# Side-chain preferences of a minibinder against ThiS

An arginine projects from a strand of the target, the thiamine biosynthesis protein ThiS from Syntrophotalea, beside a surface of methionine and aromatic side chains. A 92-residue minibinder covers this site, mainly with its third and fourth helices. All structures and changes in binding described here come from a computer model's assessment of predicted interfaces, not from measurement.

Target sequence: MSMFVISTDAIPEGETMSLVALLRAHDLSPATVMVRVDGKVIQKQQLETLQVARGTAVKAYLFVGGG

Starting binder sequence: SEEEEELMRLIEEMLEEYLEELRSGSKSPKEIKEMIEERVERNLSVEEMMDMMLKLLDIVEENMDSDDPDLMIVLTRMLIVLQEVVERKQQQ

Computed backbone of the complex, before any changes:
């Protein structure tokens, strides 16, 4: 398992970005990662609709041998 | 809190058990997955399963640089099973 800290510094102040788009910008597939946002685990159905703002803590966990 | 302490005790018990099963080779990967699934479904609410996932991820982060690959295998299996069970229950 690998862990990635995903920067939100590129998101302009007062704006949001799709979590899925943010993950893909870092070459991570939403289907192969478990994601924590501000310390909470995000389920797959939430992940597809969630918007994040600058300053949000985002971590992605990639399972080794991904499928 | 007492609830968090009980959850941590369960995590420690499960890790000890599944590490022993992995190291001894006494059970197949499928059997270990089924043991995890049964244990969490019988003993935990969805909220408690999500709390367990959080605590397991903390343990993963604390141990990523360690030389204990068996621990990483067991943690990964527990996280995958928990995610599958929670997803199934939330799609009702």
């Amino acid at each position: 398992m690998s862990m990635f800290v995903i920067s939100t510094d590129a998101i302009p102040e007062g704006e949001t970005m799709s979590l899925v788009a943010l993950l893909r910008a870092h070459d991570l597939s939403p289907a192969t990662v478990m994601v924590r946002v501000d310390g909470k685990v995000i389920q797959k159905q939430q992940l597809e609709t969630l918007q994040v703002a600058r300053g949000t803590a985002v971590k992605a966990y990639l399972f080794v041998g991904g499928g | 809190s007492e609830e968090e302490e009980e959850l941590m005790r369960l995590i420690e018990e499960m890790l000890e058990e599944y590490l022993e099963e992995l190291r001894s080779g006494s059970k197949s990967p499928k059997e270990i997955k089924e043991m995890i699934e049964e244990r969490v479904e019988r003993n935990l609410s969805v909220e408690e399963m999500m709390d367990m996932m959080l605590k397991l991820l903390d343990i993963v982060e604390e141990n990523m640089d360690s030389d204990d690959p068996d621990l990483m295998i067991v943690l990964t299996r527990m996280l995958i099973v928990l995610q599958e069970v929670v997803e199934r229950k939330q799609q009702q």

On binder helix 3, Asp58 and Glu61 form salt bridges with that arginine, target Arg36. On helix 4, Leu79 rests against target Met1, Met34 and Phe63. Each mutant is made from, and compared with, the current lead, which is initially the starting design.

## The charged patch and the methionine-rich surface

The first mutant changes binder Glu61 to Tyr, Leu79 to Ser and Glu87 to Met, and ranks far worse. It gives up the carboxylate that pairs with target Arg36 and Lys59, shrinks a nonpolar contact residue to a polar one, and removes an acid beside target Lys44. The mutant cannot be placed reliably on the target, so its new contacts are unknown, and no single mutation can be blamed.

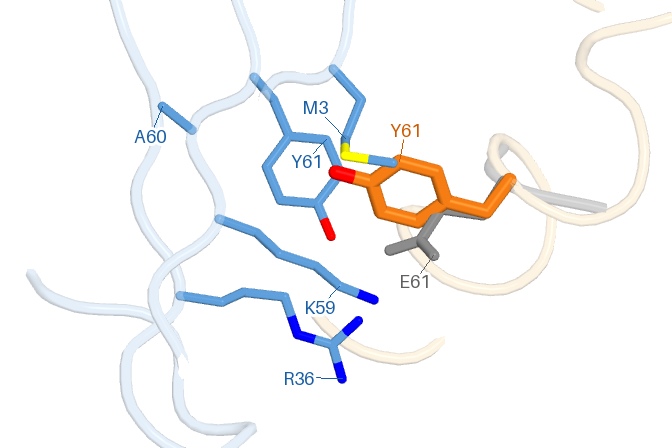
Binder Glu61 to Tyr is overlaid on the earlier design's pose near target Arg36, Lys59 and Tyr61, with the old side chain gray, the new one orange and target residues blue. The close-ups each come from a single predicted structure, whose polar contacts are dashed; the text goes by what most predictions agree on, which may be fewer bonds.

Combining Met53 to His, Leu79 to Ile and Gln90 to Asn gives a large predicted loss. His53 still meets target Val41, and position 90 remains peripheral. Ile79 keeps target Met34 and Phe63 but loses Met1, which also parts from binder Thr76 while gaining binder Met64. Isoleucine branches closer to the backbone than leucine and may fit this surface less well.

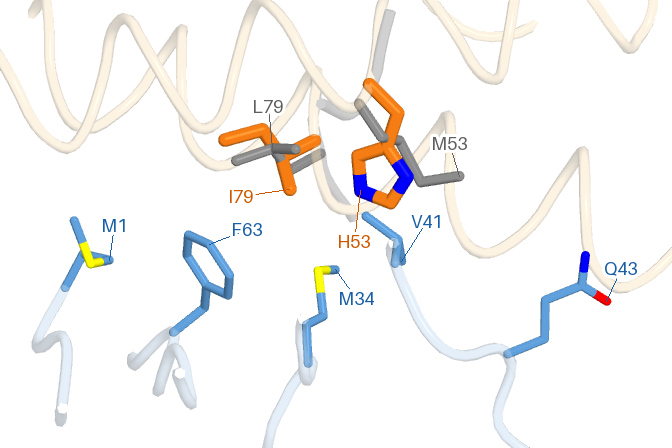
Binder Leu79 to Ile and Met53 to His are shown with target Met1, Met34, Val41 and Phe63.

Asp58 to Lys, Leu79 to Ile and Glu87 to Ala together are predicted to be highly damaging. No dependable pose emerges. Lysine puts a positive charge where the binder previously paired with target Arg36, so repulsion is plausible, although the accompanying mutations may also contribute.

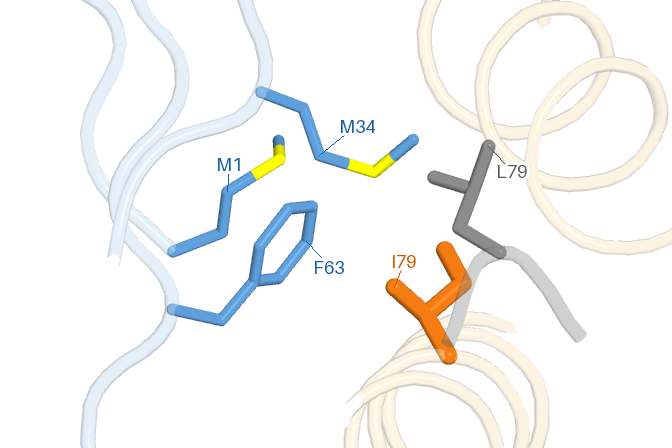
Binder Leu79 to Ile appears beside target Met1, Met34 and Phe63.

With Met53 to Arg, Glu61 to Asp and Gln83 to Met, the binder ranks worse. Arg53 retains target Val41, and Asp61 preserves the salt bridges, though it no longer packs against target Lys59. Met83 touches target Phe63 as well as Met34, while binder Leu79 loses Met34. Binder Val60 and Gln90 gain contacts, and this mixed picture singles out no cause.

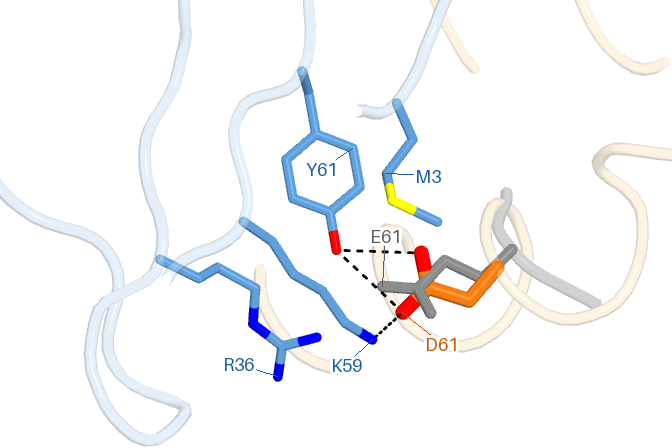
Binder Glu61 to Asp is shown among target Met3, Arg36, Lys59 and Tyr61.

For Leu79 to Met alone, the predicted effect is strongly negative. Methionine reaches target Met34 and Phe63 but, like isoleucine, misses Met1. Farther along helix 4, Glu87 leaves target Lys44 and Gln90 gains a hydrogen bond to target Gln43. Since the replacement is also nonpolar, the result suggests that leucine's shape matters here.

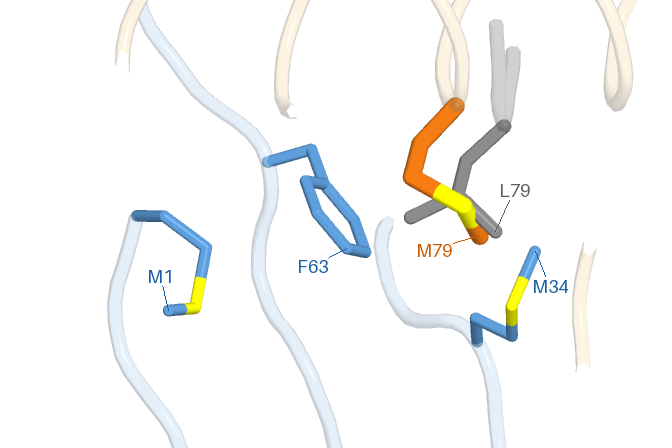
Binder Leu79 to Met is drawn against target Met1, Met34 and Phe63.

## Helix 3 and the target strands

Met50 to Ser, Val60 to Tyr and Glu87 to Thr produce a predicted loss. Tyr60 keeps the contact with target Met1, adds a hydrogen bond to its backbone and reaches target Tyr61. However, binder Met64 loses target Ser2, binder Thr76 loses Met1, and Thr87 has no lasting partner, while Ser50 only grazes target Gln43. The large ring may make its contacts at its neighbours' expense.

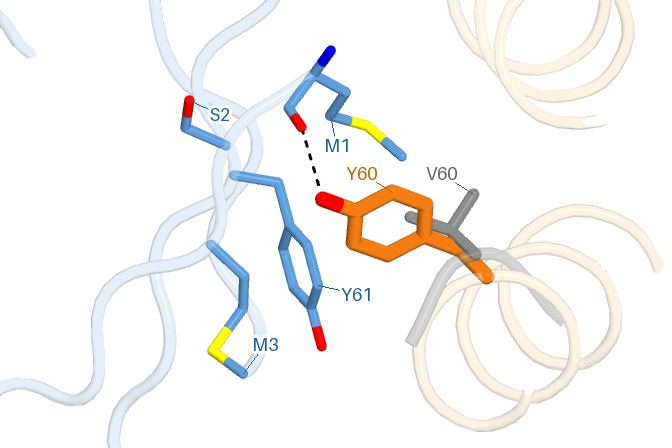
Binder Val60 to Tyr is shown with target Met1, Ser2, Met3 and Tyr61.

Leu54 to Ala ranks better. Leucine lies against target Lys40 and Val41, whereas alanine only brushes Arg36, Gly39 and Val41. One helical turn away, binder Met50 now settles onto target Val41 and Gln43, so trimming position 54 may let this end of the helix seat more comfortably. Ala54 is carried forward in the current lead.

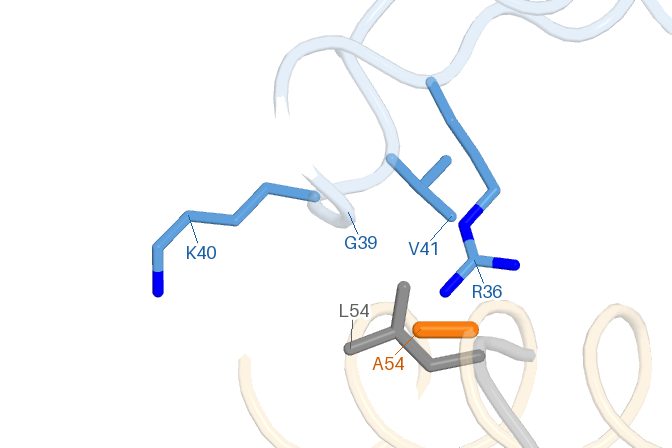
Binder Leu54 to Ala appears near target Arg36, Gly39, Lys40 and Val41.

A mutant with Asp58 to Tyr, Glu61 to Asp and Glu87 to Arg ranks far worse. Its position on the target is uncertain. Tyr58 removes an acidic partner of target Arg36, and Arg87 brings a positive charge toward target Lys44. Poorer charge matching is a reasonable inference, but neither effect is isolated.

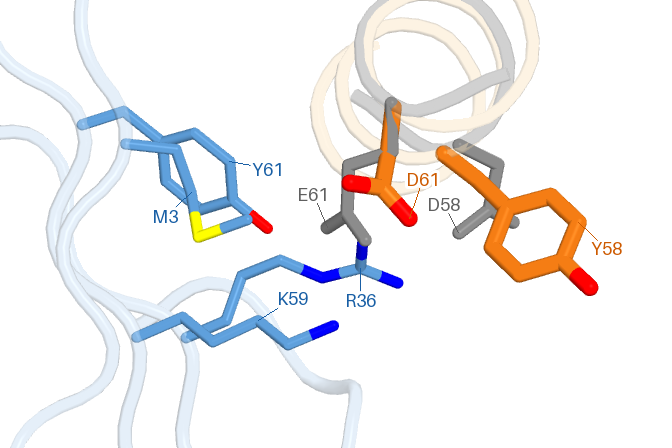
Binder Glu61 to Asp and Asp58 to Tyr are overlaid on the earlier design's pose near target Arg36, Lys59 and Tyr61.

On its own, Glu61 to Tyr brings a large predicted loss. The glutamate forms salt bridges with target Arg36 and Lys59 and a hydrogen bond with target Tyr61, whereas the binder's new tyrosine touches only target Met3. Binder Met64, Thr76 and Ile80 also lose contacts. A neutral ring appears unable to replace a carboxylate in this polar cluster.

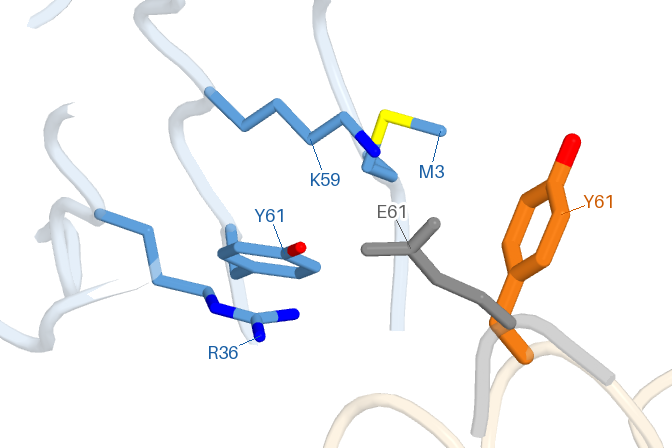
Binder Glu61 to Tyr is drawn with target Met3, Arg36, Lys59 and Tyr61.

## Helix 4 and the centre of the site

Glu87 to Asp is predicted to be tolerated, with essentially no change in rank. Either acid makes only glancing contact with target Lys44, which may explain why length matters little. Binder Ile80 loses target Phe63 without evident cost. The current lead keeps Glu87.

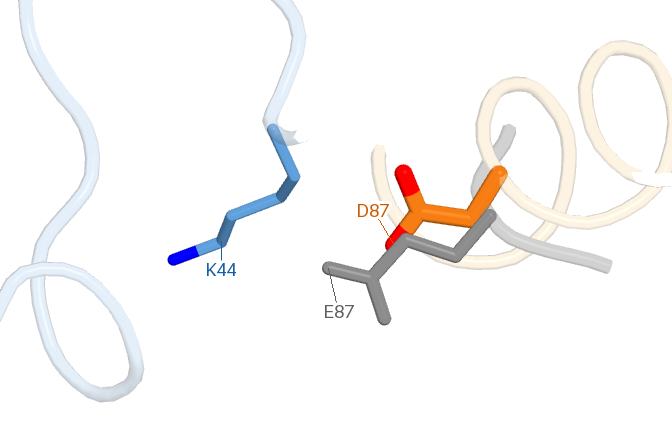
Binder Glu87 to Asp is shown beside target Lys44.

Together, Glu61 to Asp, Ile80 to Lys and Gln83 to Tyr are predicted to be advantageous. Asp61 maintains the salt bridges and the hydrogen bond to target Tyr61. Lys80 still lies against target Phe63, presumably through the hydrocarbon part of its side chain. Where glutamine met only target Met34, Tyr83 spans Met34, Lys44 and Phe63.

Nearby, binder Glu87 gains a salt bridge with target Lys44, Val86 meets target Gln43, and Val60 meets target Tyr61, although Thr76 loses target Met1 and Leu79 loses Phe63. The broad tyrosine contact is an attractive explanation, but none of these mutations is tested alone. All three pass into the current lead, alongside Ala54.

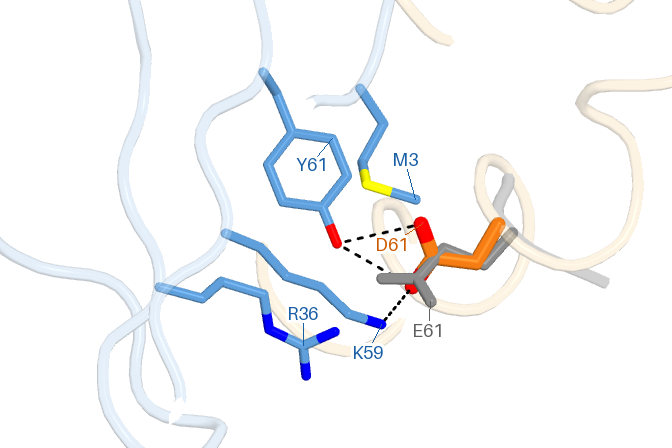
Binder Glu61 to Asp appears with target Met3, Arg36, Lys59 and Tyr61.

The predicted effect of Leu57 to Tyr, Val86 to Glu and Gln90 to Ser is strongly negative. Leu57 contacts target Arg36 and Tyr61, and tyrosine extends this to Met1, Met34 and Val41. Glu86 and Ser90 hydrogen-bond to target Gln43 but lack the packing their predecessors made there. Binder Thr76 regains Met1, while Met53, Val60 and Met64 lose contacts. Crowding at the centre or poorer packing at the edge could outweigh the ring's wider reach.

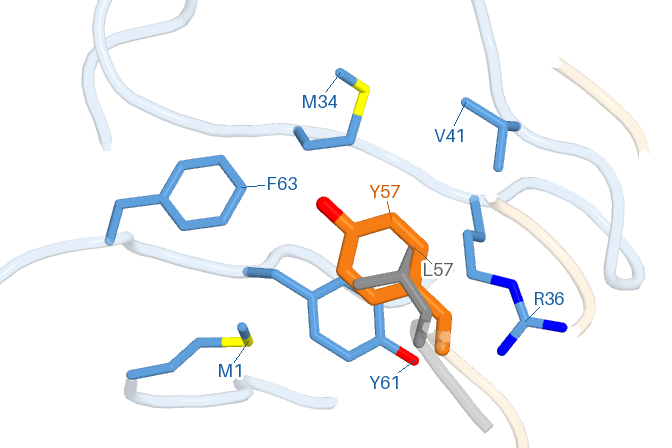
Binder Leu57 to Tyr is shown among target Met1, Met34, Arg36, Val41 and Tyr61.

Met53 to Val ranks worse. In the current lead, methionine extends to target Met34, whereas the shorter valine contacts Val41 instead. Binder Leu79 recovers target Phe63 and Tyr83 gains a hydrogen bond to the backbone of target Lys44, but these do not compensate. Lost reach or valine's lower helix propensity may be responsible.

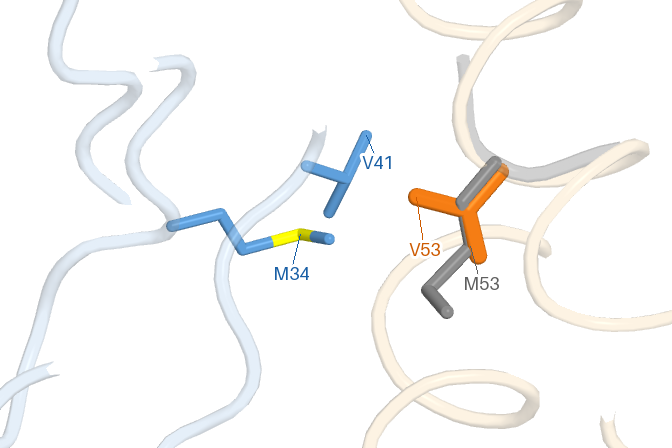
Binder Met53 to Val is drawn with target Met34 and Val41.

## The loop and the interface margins

Changing Met64 to Ile leaves the ranking about the same. In the loop after helix 3, methionine rests on target Ser2 and Met3, while isoleucine merely skims Met1 and Met3. Close packing here seems to contribute little. The current lead retains Met64.

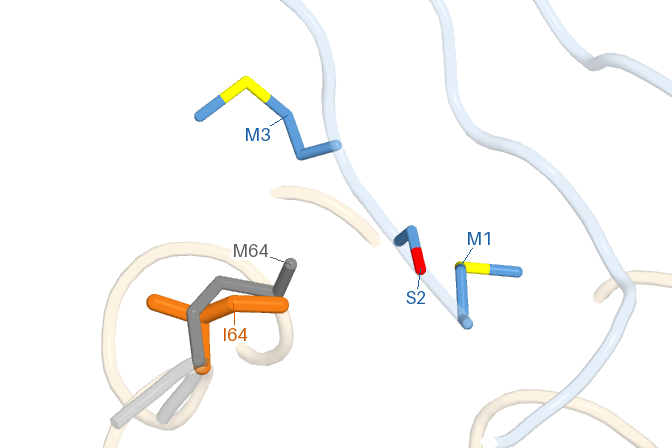
Binder Met64 to Ile appears beside target Met1, Ser2 and Met3.

For binder Met35 to Asp, the predicted effect is neutral. This position lies on helix 2, and neither side chain makes sustained contact with the target, consistent with a site outside the interface. The mutation is not carried forward.

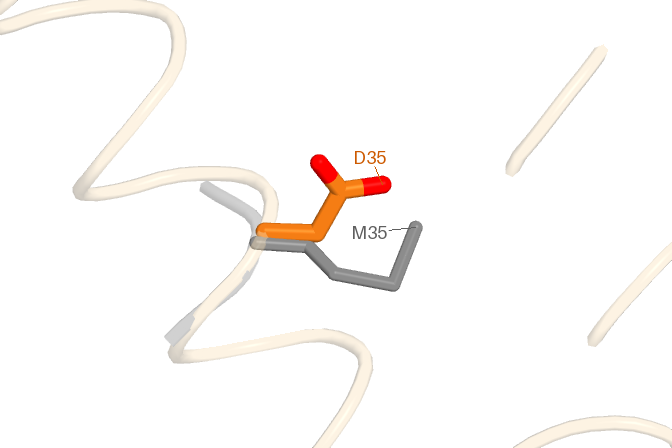
Binder Met35 to Asp is shown with no target residue near enough to draw.

Met50 to Ile gives a predicted loss. Methionine spans target Val41 and Gln43, but isoleucine keeps only Gln43. Binder Met64, Tyr83 and Val86 also lose packing against target Ser2, Lys44 and Gln43, respectively, although Leu79 regains Phe63. The longer, flexible side chain may help to position the binder as a whole.

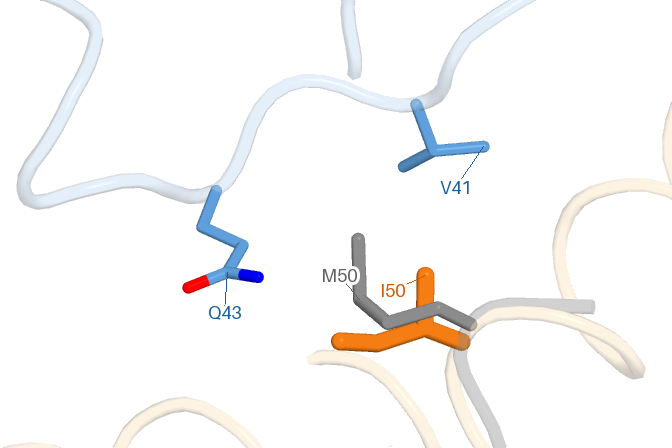
Binder Met50 to Ile is drawn against target Val41 and Gln43.

The combination of Met53 to Val, Met64 to Ile and Thr76 to Ala ranks worse. Val53 again trades target Met34 for Val41, and Ile64 again makes only faint contact. Ala76 and Leu79 meet target Phe63, and Tyr83 gains hydrogen bonds to the target backbone, but helix 4 loses packing at target Met1, Gln43 and Lys44. Given the single mutants, Val53 could account for the loss; the effect of Ala76 is unresolved.

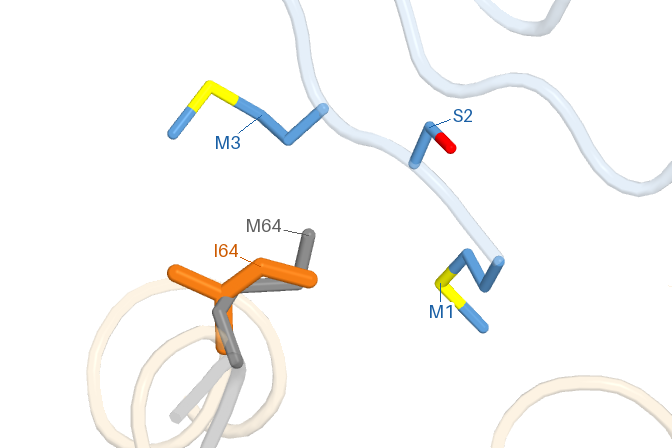
Binder Met64 to Ile is shown near target Met1, Ser2 and Met3.

Gln90 to Ser is predicted to be tolerated, ranking level with the current lead. Glutamine packs against target Gln43 and hydrogen-bonds to it, while serine bonds to Gln45 instead. One polar contact apparently substitutes for another at this end of helix 4. Gln90 is retained.

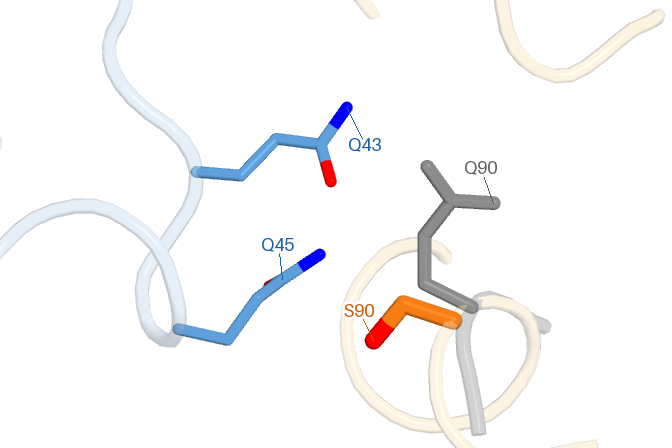
Binder Gln90 to Ser appears with target Gln43 and Gln45.

## The complete interface

The best design overall carries Leu54 to Ala, Glu61 to Asp, Ile80 to Lys and Gln83 to Tyr. It ranks far better than the starting design, and its interface is predicted with confidence.

Final binder sequence: SEEEEELMRLIEEMLEEYLEELRSGSKSPKEIKEMIEERVERNLSVEEMMDMMAKLLDIVDENMDSDDPDLMIVLTRMLKVLYEVVERKQQQ

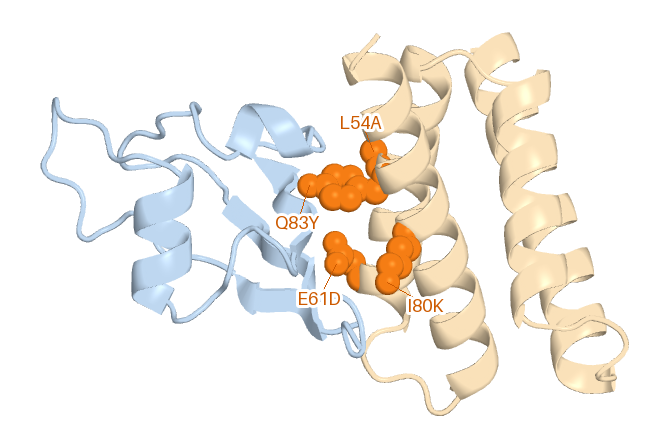
The final complex is shown with the target pale blue, the binder pale orange and the side chains that differ from the start as orange spheres.

The predictions favor a binder that pairs acidic side chains with closely fitted nonpolar ones. Carboxylates at binder positions 58 and 61 meet target Arg36, and position 61 also engages target Lys59 and Tyr61, as either glutamate or aspartate. On the nonpolar surface, they favor leucine at 79 against target Met1 and Met34, and methionines at 50 and 53 that reach target Val41 and Met34, respectively. Alanine is preferred to leucine at 54. Tyrosine at 83, spanning target Met34, Lys44 and Phe63, is favored in combination with Asp61 and Lys80. Binder positions 35, 64, 87 and 90 each tolerate the single substitution tried, although position 87 is tested alone only before it gains its salt bridge.

The clearest changes to avoid are tyrosine at 61, replacement of Leu79 even by methionine, and shorter branched side chains at 50 or 53. Large rings at 57 or 60 and removal of the acid at 58 also look unfavorable, though that evidence comes only from combined mutations.